User: The target is a bacterial DUF86 domain-containing protein.

Target sequence: MSIRHDRDLLEDIISSIEKIESYCEELNYSEFLNDSKTQDAIIRNKEIIGEAVSRVSIELKDNHPEIPWNNIKGTRNRLIHDYSGVNLDILWNIVKDDLPDLYLKITKIK

Starting minibinder: DYEELERLLERYGVEAIIIPIEDGYIVRYIKDDLVGFMQFRIENGRVTKGYIEVNSKNKRIAFYLEPNQSIEAVVKIFIEVIREVQ

The two are predicted to dock like this:
Amino acid sequence: MSIRHDRDLLEDIISSIEKIESYCEELNYSEFLNDSKTQDAIIRNKEIIGEAVSRVSIELKDNHPEIPWNNIKGTRNRLIHDYSGVNLDILWNIVKDDLPDLYLKITKIK
Amino acid sequence: DYEELERLLERYGVEAIIIPIEDGYIVRYIKDDLVGFMQFRIENGRVTKGYIEVNSKNKRIAFYLEPNQSIEAVVKIFIEVIREVQ
Repeated sequence: MSIRHDRDLLEDIISSIEKIESYCEELNYSEFLNDSKTQDAIIRNKEIIGEAVSRVSIELKDNHPEIPWNNIKGTRNRLIHDYSGVNLDILWNIVKDDLPDLYLKITKIK
Repeated sequence: DYEELERLLERYGVEAIIIPIEDGYIVRYIKDDLVGFMQFRIENGRVTKGYIEVNSKNKRIAFYLEPNQSIEAVVKIFIEVIREVQ
């Protein structure tokens, strides 16, 4: 029962990562910094991933300790650059590091 | 550590913003139209993975870092890429 629900959640995670990759296709860091619509779309899909991860069973999480389940929900940030903005550097790091890593690991789960 | 990374960047004359992340750092450099971004993770004093992207109006260089390098080695790479893109 929980294994079938977990599979639906994993598929949601995979789908959301693939959407983010599609949005960032051919987009460099400089272009990303100036594309507020793409930034918003990435944030929304990251939130979908975080929600899905929070609902994955403890059994599946325990069987896959290589996946950083607790860290995927978000990152505590210091706003270093300007006191009014979102820390876009953290968001870009998520896109370029955390999500590809998660994608590879999640797709290996049976 | 943060202070070591800061001293390394200052030594090479790179005024950058350092953002701590879990098990690593992000380094952002912006000067005029040049935008540099480096991120890397550290385990046991060694860089385990990372990413460099430096862009200007004329040139773009981006690649993933080879694993098992010192922090100083990856900082030097970042600086070399910044100078090449200029």

Reply: Nothing here is measured in a lab: the structures and the effect of each change are computational predictions.

User: The first step is P20Q+R41H. Binder P20 has no steady contact, while R41 forms salt bridges with target D97 and D98. What happens?

Reply: The pair is predicted to impair binding, so the starting design remains the reference. The variant cannot be placed confidently on the target. A shorter, mostly neutral histidine would probably lose the salt bridges, though replacing the proline may also matter.

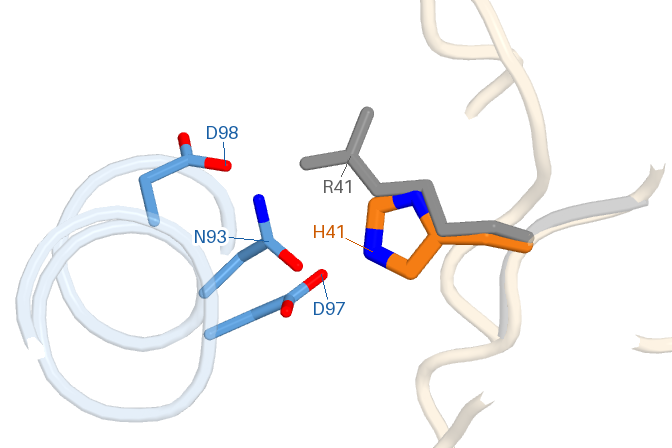
R41H laid onto the earlier pose near target N93, D97 and D98, with the old side chain gray, the new one orange and target residues blue. In every panel, a dashed line is a polar contact in that particular model; the text counts only contacts that most of the models share.

User: What about V35F? This valine on the binder's third strand packs against target Y29 and S30.

Reply: It is expected to enhance affinity and becomes the reference. F35 keeps those contacts and reaches target L33, suggesting that the ring covers a hydrophobic patch too wide for valine. Binder N55 also gains a hydrogen bond to target S30.

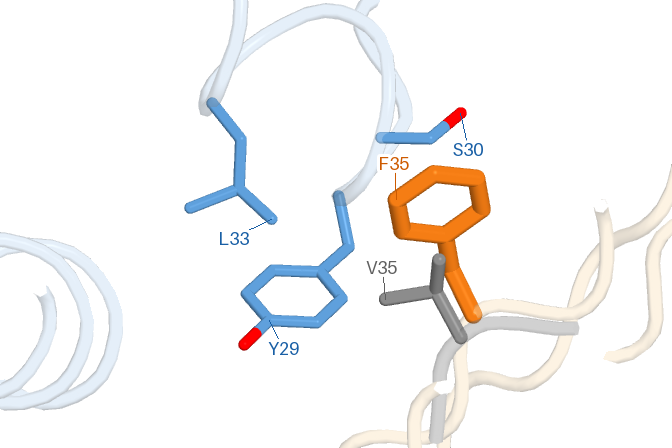
V35F beside target Y29, S30 and L33.

User: Next is K49E+Y64L. Binder K49 forms a salt bridge with target D97, and Y64 hydrogen-bonds to the backbone of target K96.

Reply: This variant underperforms badly in silico, with no reliable pose. Glutamate would put a negative charge beside D97, and leucine has no hydroxyl for the backbone bond. Either could be responsible.

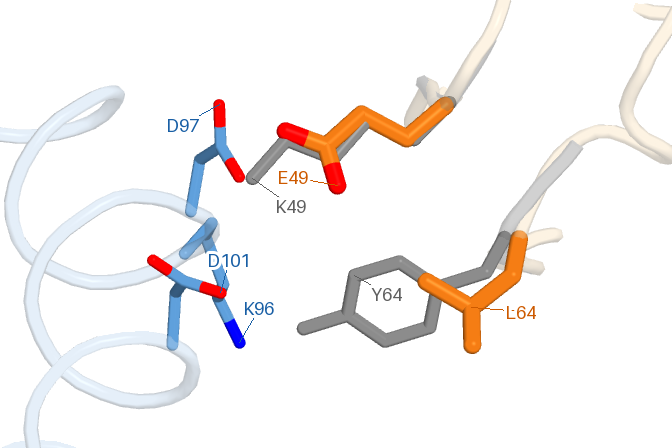
K49E+Y64L laid onto the earlier pose near target K96, D97 and D101.

User: And R28Y+Q39Y? Binder R28 lies against target Y29 and makes a salt bridge with D89; binder Q39 touches target N93 and D97.

Reply: Together they are expected to reduce affinity sharply, and the binding mode becomes uncertain. Tyrosine cannot replace arginine's charge pairing with D89, a plausible cause, but the two substitutions cannot be separated here.

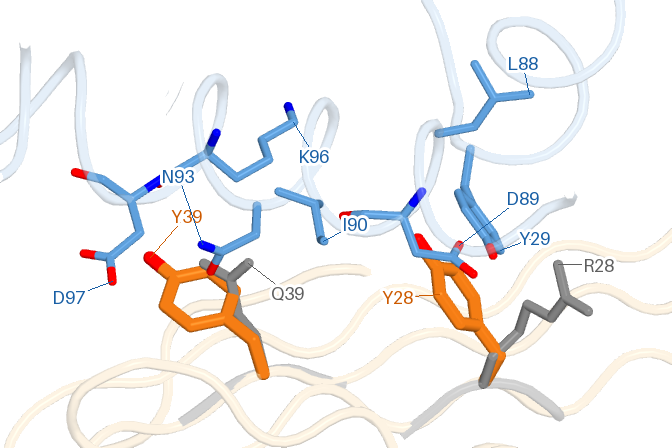
R28Y+Q39Y laid onto the earlier pose near target Y29, D89, N93 and D97.

User: Binder I30, on the second strand, only grazes target Y29 and L33. How does I30Y fare?

Reply: It is predicted to impair binding severely, leaving no dependable pose. Such light contacts do not explain the loss; perhaps tyrosine crowds its neighbors or disturbs the binder's sheet.

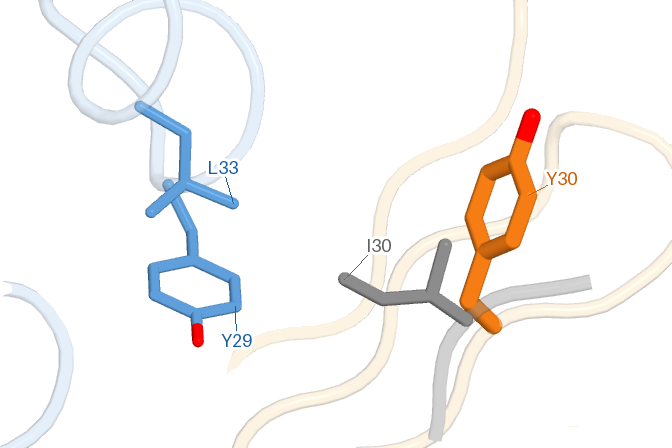
I30Y beside target Y29 and L33.

User: What does I21N do? The isoleucine, on the binder's first strand, just brushes target N93.

Reply: Predicted binding is essentially unchanged, and the substitution is not kept. N21 hydrogen-bonds to target R78, while binder E22 loses its bond to target N71 and sits near the like-charged D98. These changes may cancel.

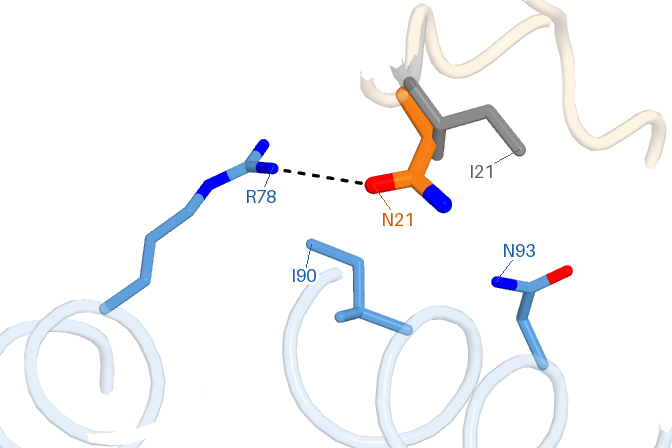
I21N beside target R78, I90 and N93.

User: Now F35Y+Q39F. Binder F35 rests on target Y29, S30 and L33, and Q39 on target N93 and D97.

Reply: The pair outperforms the reference by a wide margin in silico and replaces it. Y35 keeps the same partners, while F39 adds target K96 to N93 and D97. Its ring plausibly covers the helix surface, including lysine's hydrocarbon stem, better than glutamine, although this step alone cannot assign the credit.

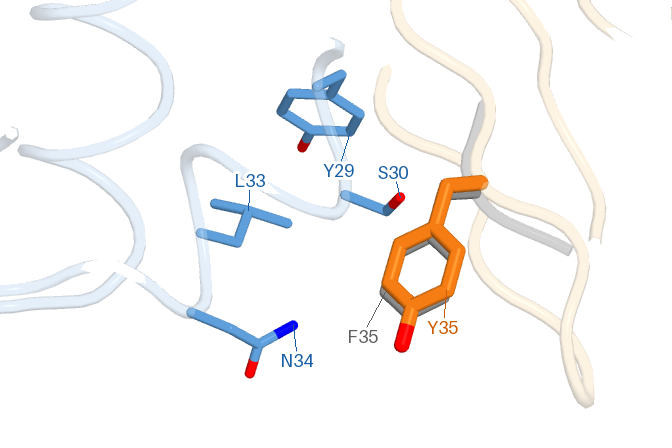
F35Y beside target Y29, S30, L33 and N34.

User: What about I26A+F37Y? Binder I26 packs against target D89, I90 and N93, and F37 against target Y29, D89, W92 and N93.

Reply: Affinity is expected to fall. A26 keeps only a faint touch on D89. Y37 gains hydrogen bonding to the target backbone but stops packing against N93, and binder Y35 loses target Y29. The new polar contact apparently does not offset the lost packing.

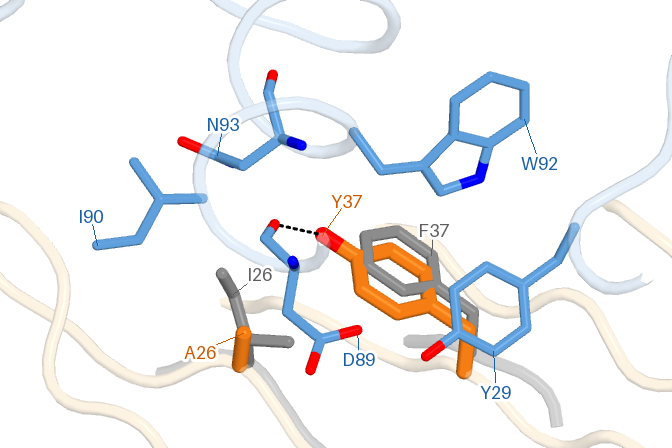
I26A+F37Y beside target Y29, D89, I90, W92 and N93.

User: Then comes G24L+R60H. Binder G24 has no consistent contact, and R60 sits near target K96, another positive charge.

Reply: This is predicted to improve binding, and both substitutions carry forward. L24 packs against target R76 and H60 against target N28. Binder I21 also gains target I90, though I19 loses some packing. Added nonpolar contact and relief of charge repulsion are both plausible reasons.

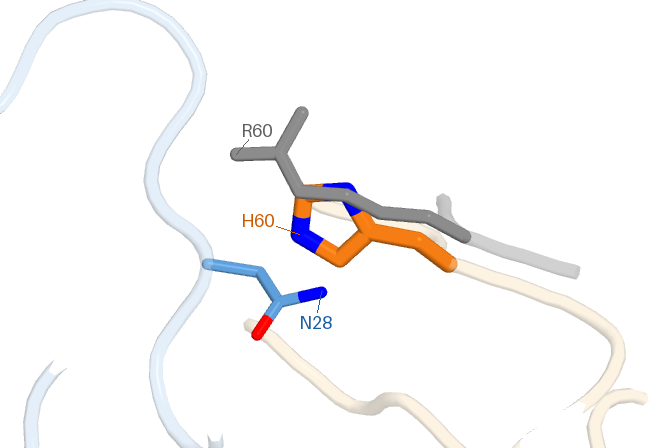
R60H beside target N28.

User: How about N55V+N58R? Binder N55 touches target N28 and hydrogen-bonds to S30, including its backbone. N58, in a binder loop, has no steady partner.

Reply: The variant performs about like the reference in silico and is not adopted. V55 packs against N28 and S30, perhaps making up for the lost hydrogen bonds. R58 finds no lasting contact.

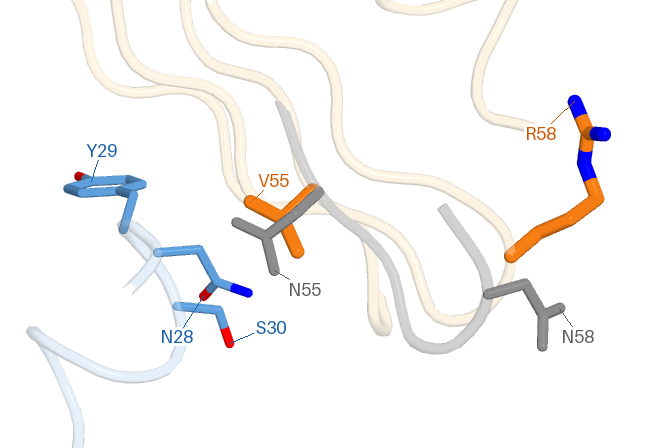
N55V+N58R with target N28, Y29 and S30.

User: And I21Y+N55F? Binder I21 now lies against target R76 and I90, and N55 still bonds to target S30.

Reply: The combination is predicted to impair binding. Y21 keeps R76 but trades I90 for L79, F55 packs against N28 and S30 without hydrogen bonds, and binder R28 loses its bond to target Y29. Since valine appears tolerated at 55, ring bulk or the lost I90 contact seems likelier to blame than the missing S30 bonds.

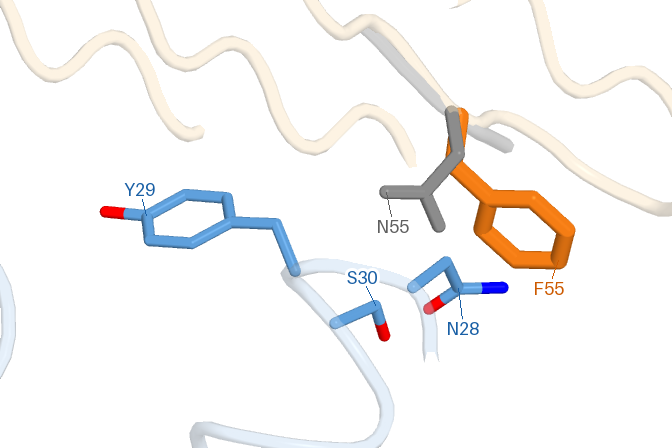
N55F beside target N28, Y29 and S30.

User: Next is Y35S+F37I. Binder Y35 covers target Y29, S30 and L33, while F37 touches target Y29, D89, W92 and N93.

Reply: It underperforms in silico. S35 no longer reaches L33, I37 loses W92 and N93, and binder R41 loses its salt bridge to target D97. The smaller side chains probably leave this surface underfilled.

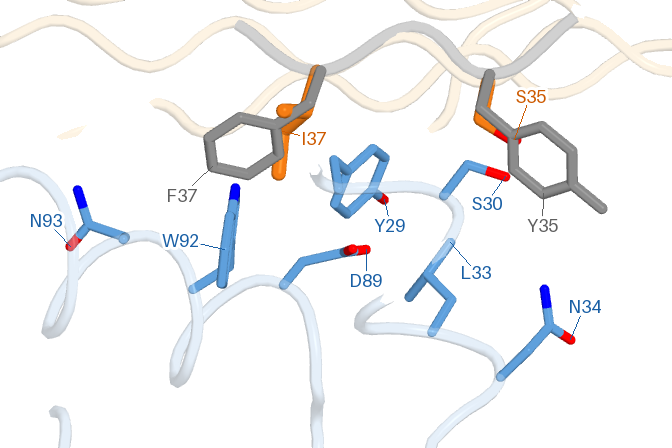
Y35S+F37I beside target Y29, S30, L33, D89, W92 and N93.

User: What does N55V do alone, given the asparagine's packing against target N28 and its bonds to S30?

Reply: No real change in affinity is expected, so N55 stays. Valine again packs against N28 and S30, suggesting that those hydrogen bonds are replaceable.

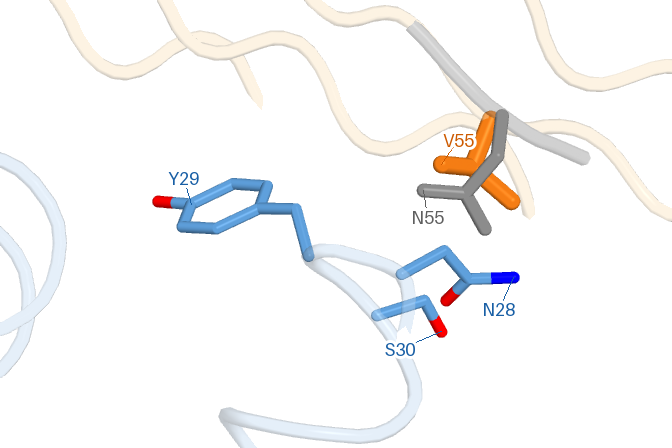
N55V beside target N28, Y29 and S30.

User: What about I19T+E53V? Binder I19 lightly touches target N87, D89 and I90. E53 packs against target Y29 and hydrogen-bonds to its backbone and to W92.

Reply: A large drop in affinity is expected, and no pose is trustworthy. Valine's side chain cannot accept those hydrogen bonds, making E53V the likelier cause, though I19T may contribute.

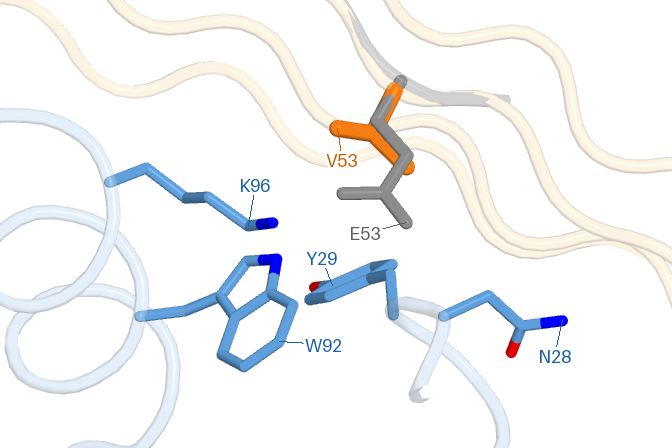
E53V laid onto the earlier pose near target N28, Y29, W92 and K96.

User: And R28D? Binder R28 hydrogen-bonds to target Y29 and forms a salt bridge with D89.

Reply: This single substitution is predicted to impair binding greatly. D28 still bonds to Y29, but now presents a negative charge to D89. Turning attraction into repulsion is the likely reason.

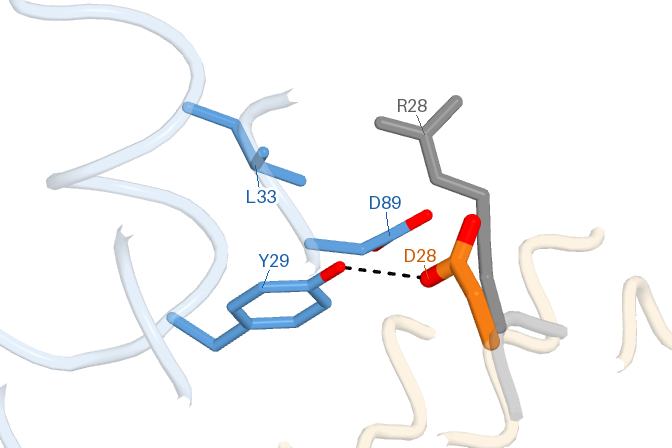
R28D beside target Y29, L33 and D89.

User: How does Y35F+N58R compare? Binder Y35 sits on target Y29, S30 and L33, and N58 has no regular contact.

Reply: It matches the reference in silico and is not kept. F35 has the same partners, and R58 remains unengaged. The hydroxyl at 35 looks dispensable, which points to Q39F as the main source of the earlier gain from F35Y+Q39F.

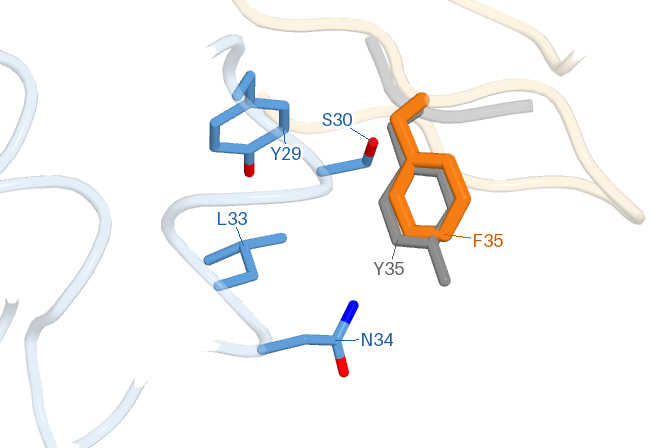
Y35F beside target Y29, S30, L33 and N34.

User: Now E53Q+Y64F. Binder E53 hydrogen-bonds to target W92 and the Y29 backbone, and Y64 to the backbone of target K96.

Reply: The pair is expected to reduce affinity substantially. Q53 keeps the W92 bond but loses the one to Y29, and F64 only skims K96. Binder N55 also loses its bond to the target S30 backbone. Backbone hydrogen bonds from 53 and 64 probably anchor the binder, but their separate contributions are unknown.

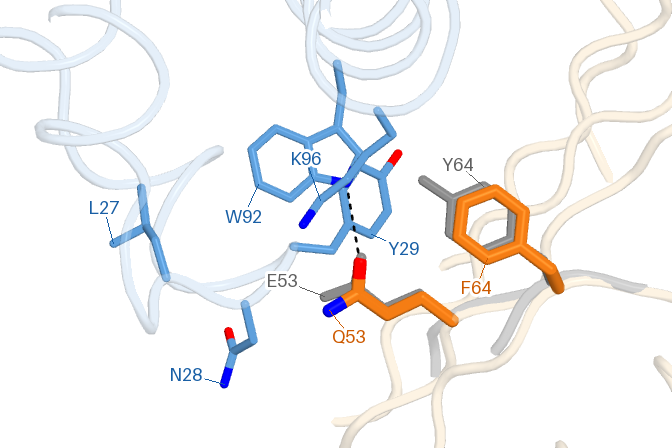
E53Q+Y64F beside target N28, Y29, W92 and K96.

User: What about F37L+H60F? Binder F37 contacts target Y29, D89, W92 and N93, and H60 rests on target N28.

Reply: Predicted binding is impaired. L37 loses N93, F60 still touches N28, and binder K49 stops packing against target D97. Leucine may fill the site less well than phenylalanine, although H60F could share the blame.

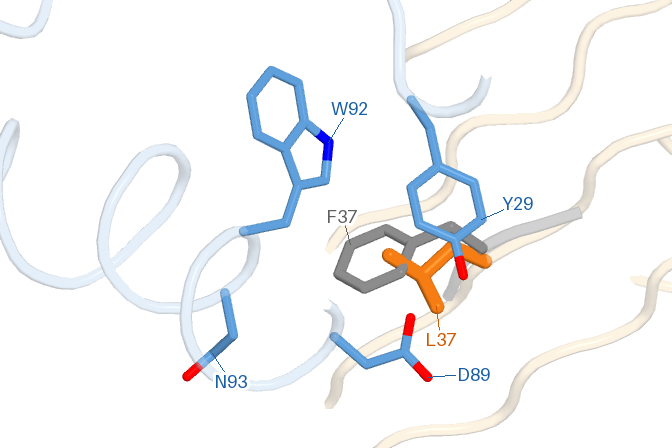
F37L beside target Y29, D89, W92 and N93.

User: And R28A+G36N? Binder R28 bonds to target Y29 and pairs with D89, while G36 makes only slight contact with target Y29.

Reply: The variant falls far behind the reference in silico and has no convincing pose. Alanine removes the salt bridge, consistent with the other losses at 28, and asparagine may crowd the space that glycine leaves open.

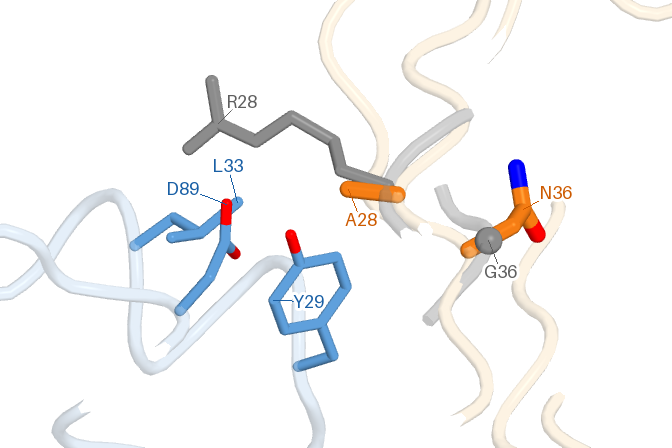
R28A+G36N laid onto the earlier pose near target Y29, L33 and D89.

User: Which design is best overall, and what does this target want from a binder?

Reply: The best carries G24L+V35Y+Q39F+R60H. It far outperforms the start in silico, with a confidently predicted interface.

Final sequence: DYEELERLLERYGVEAIIIPIEDLYIVRYIKDDLYGFMFFRIENGRVTKGYIEVNSKNKHIAFYLEPNQSIEAVVKIFIEVIREVQ

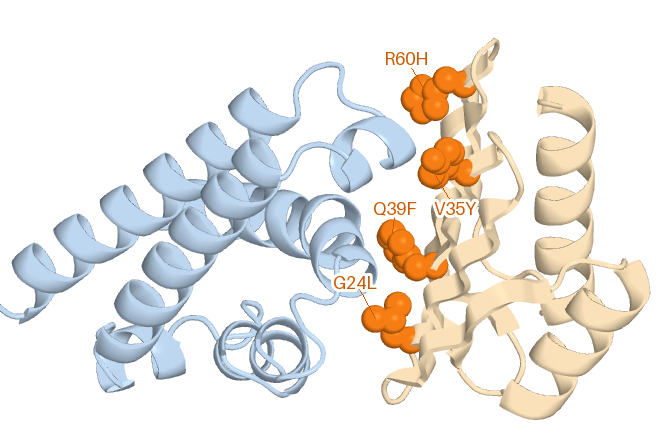
The whole final complex, target pale blue and binder pale orange, with side chains that differ from the start as orange spheres.

The predictions favor a binder sheet that lays aromatic rings against the target's helices: phenylalanine or tyrosine at 35 for Y29 and L33, phenylalanine at 37 for Y29, W92 and N93, and phenylalanine at 39 for N93, K96 and D97. Binder I26 adds packing against target I90, and L24 with H60 is favored as a pair.

Around that core, they favor positive charges facing the target's aspartates: binder R28 for D89, R41 for D97 and D98, and K49 for D97. Binder E53 and Y64 supply hydrogen bonds to the target backbone. Of these polar positions, only 28 is tested alone. Binder position 55 accepts asparagine or valine, and 58 asparagine or arginine.

The predictions argue against acidic residues facing those aspartates, tyrosine at binder position 30, smaller side chains in the packed core, and giving up the backbone hydrogen bonds from 53 and 64.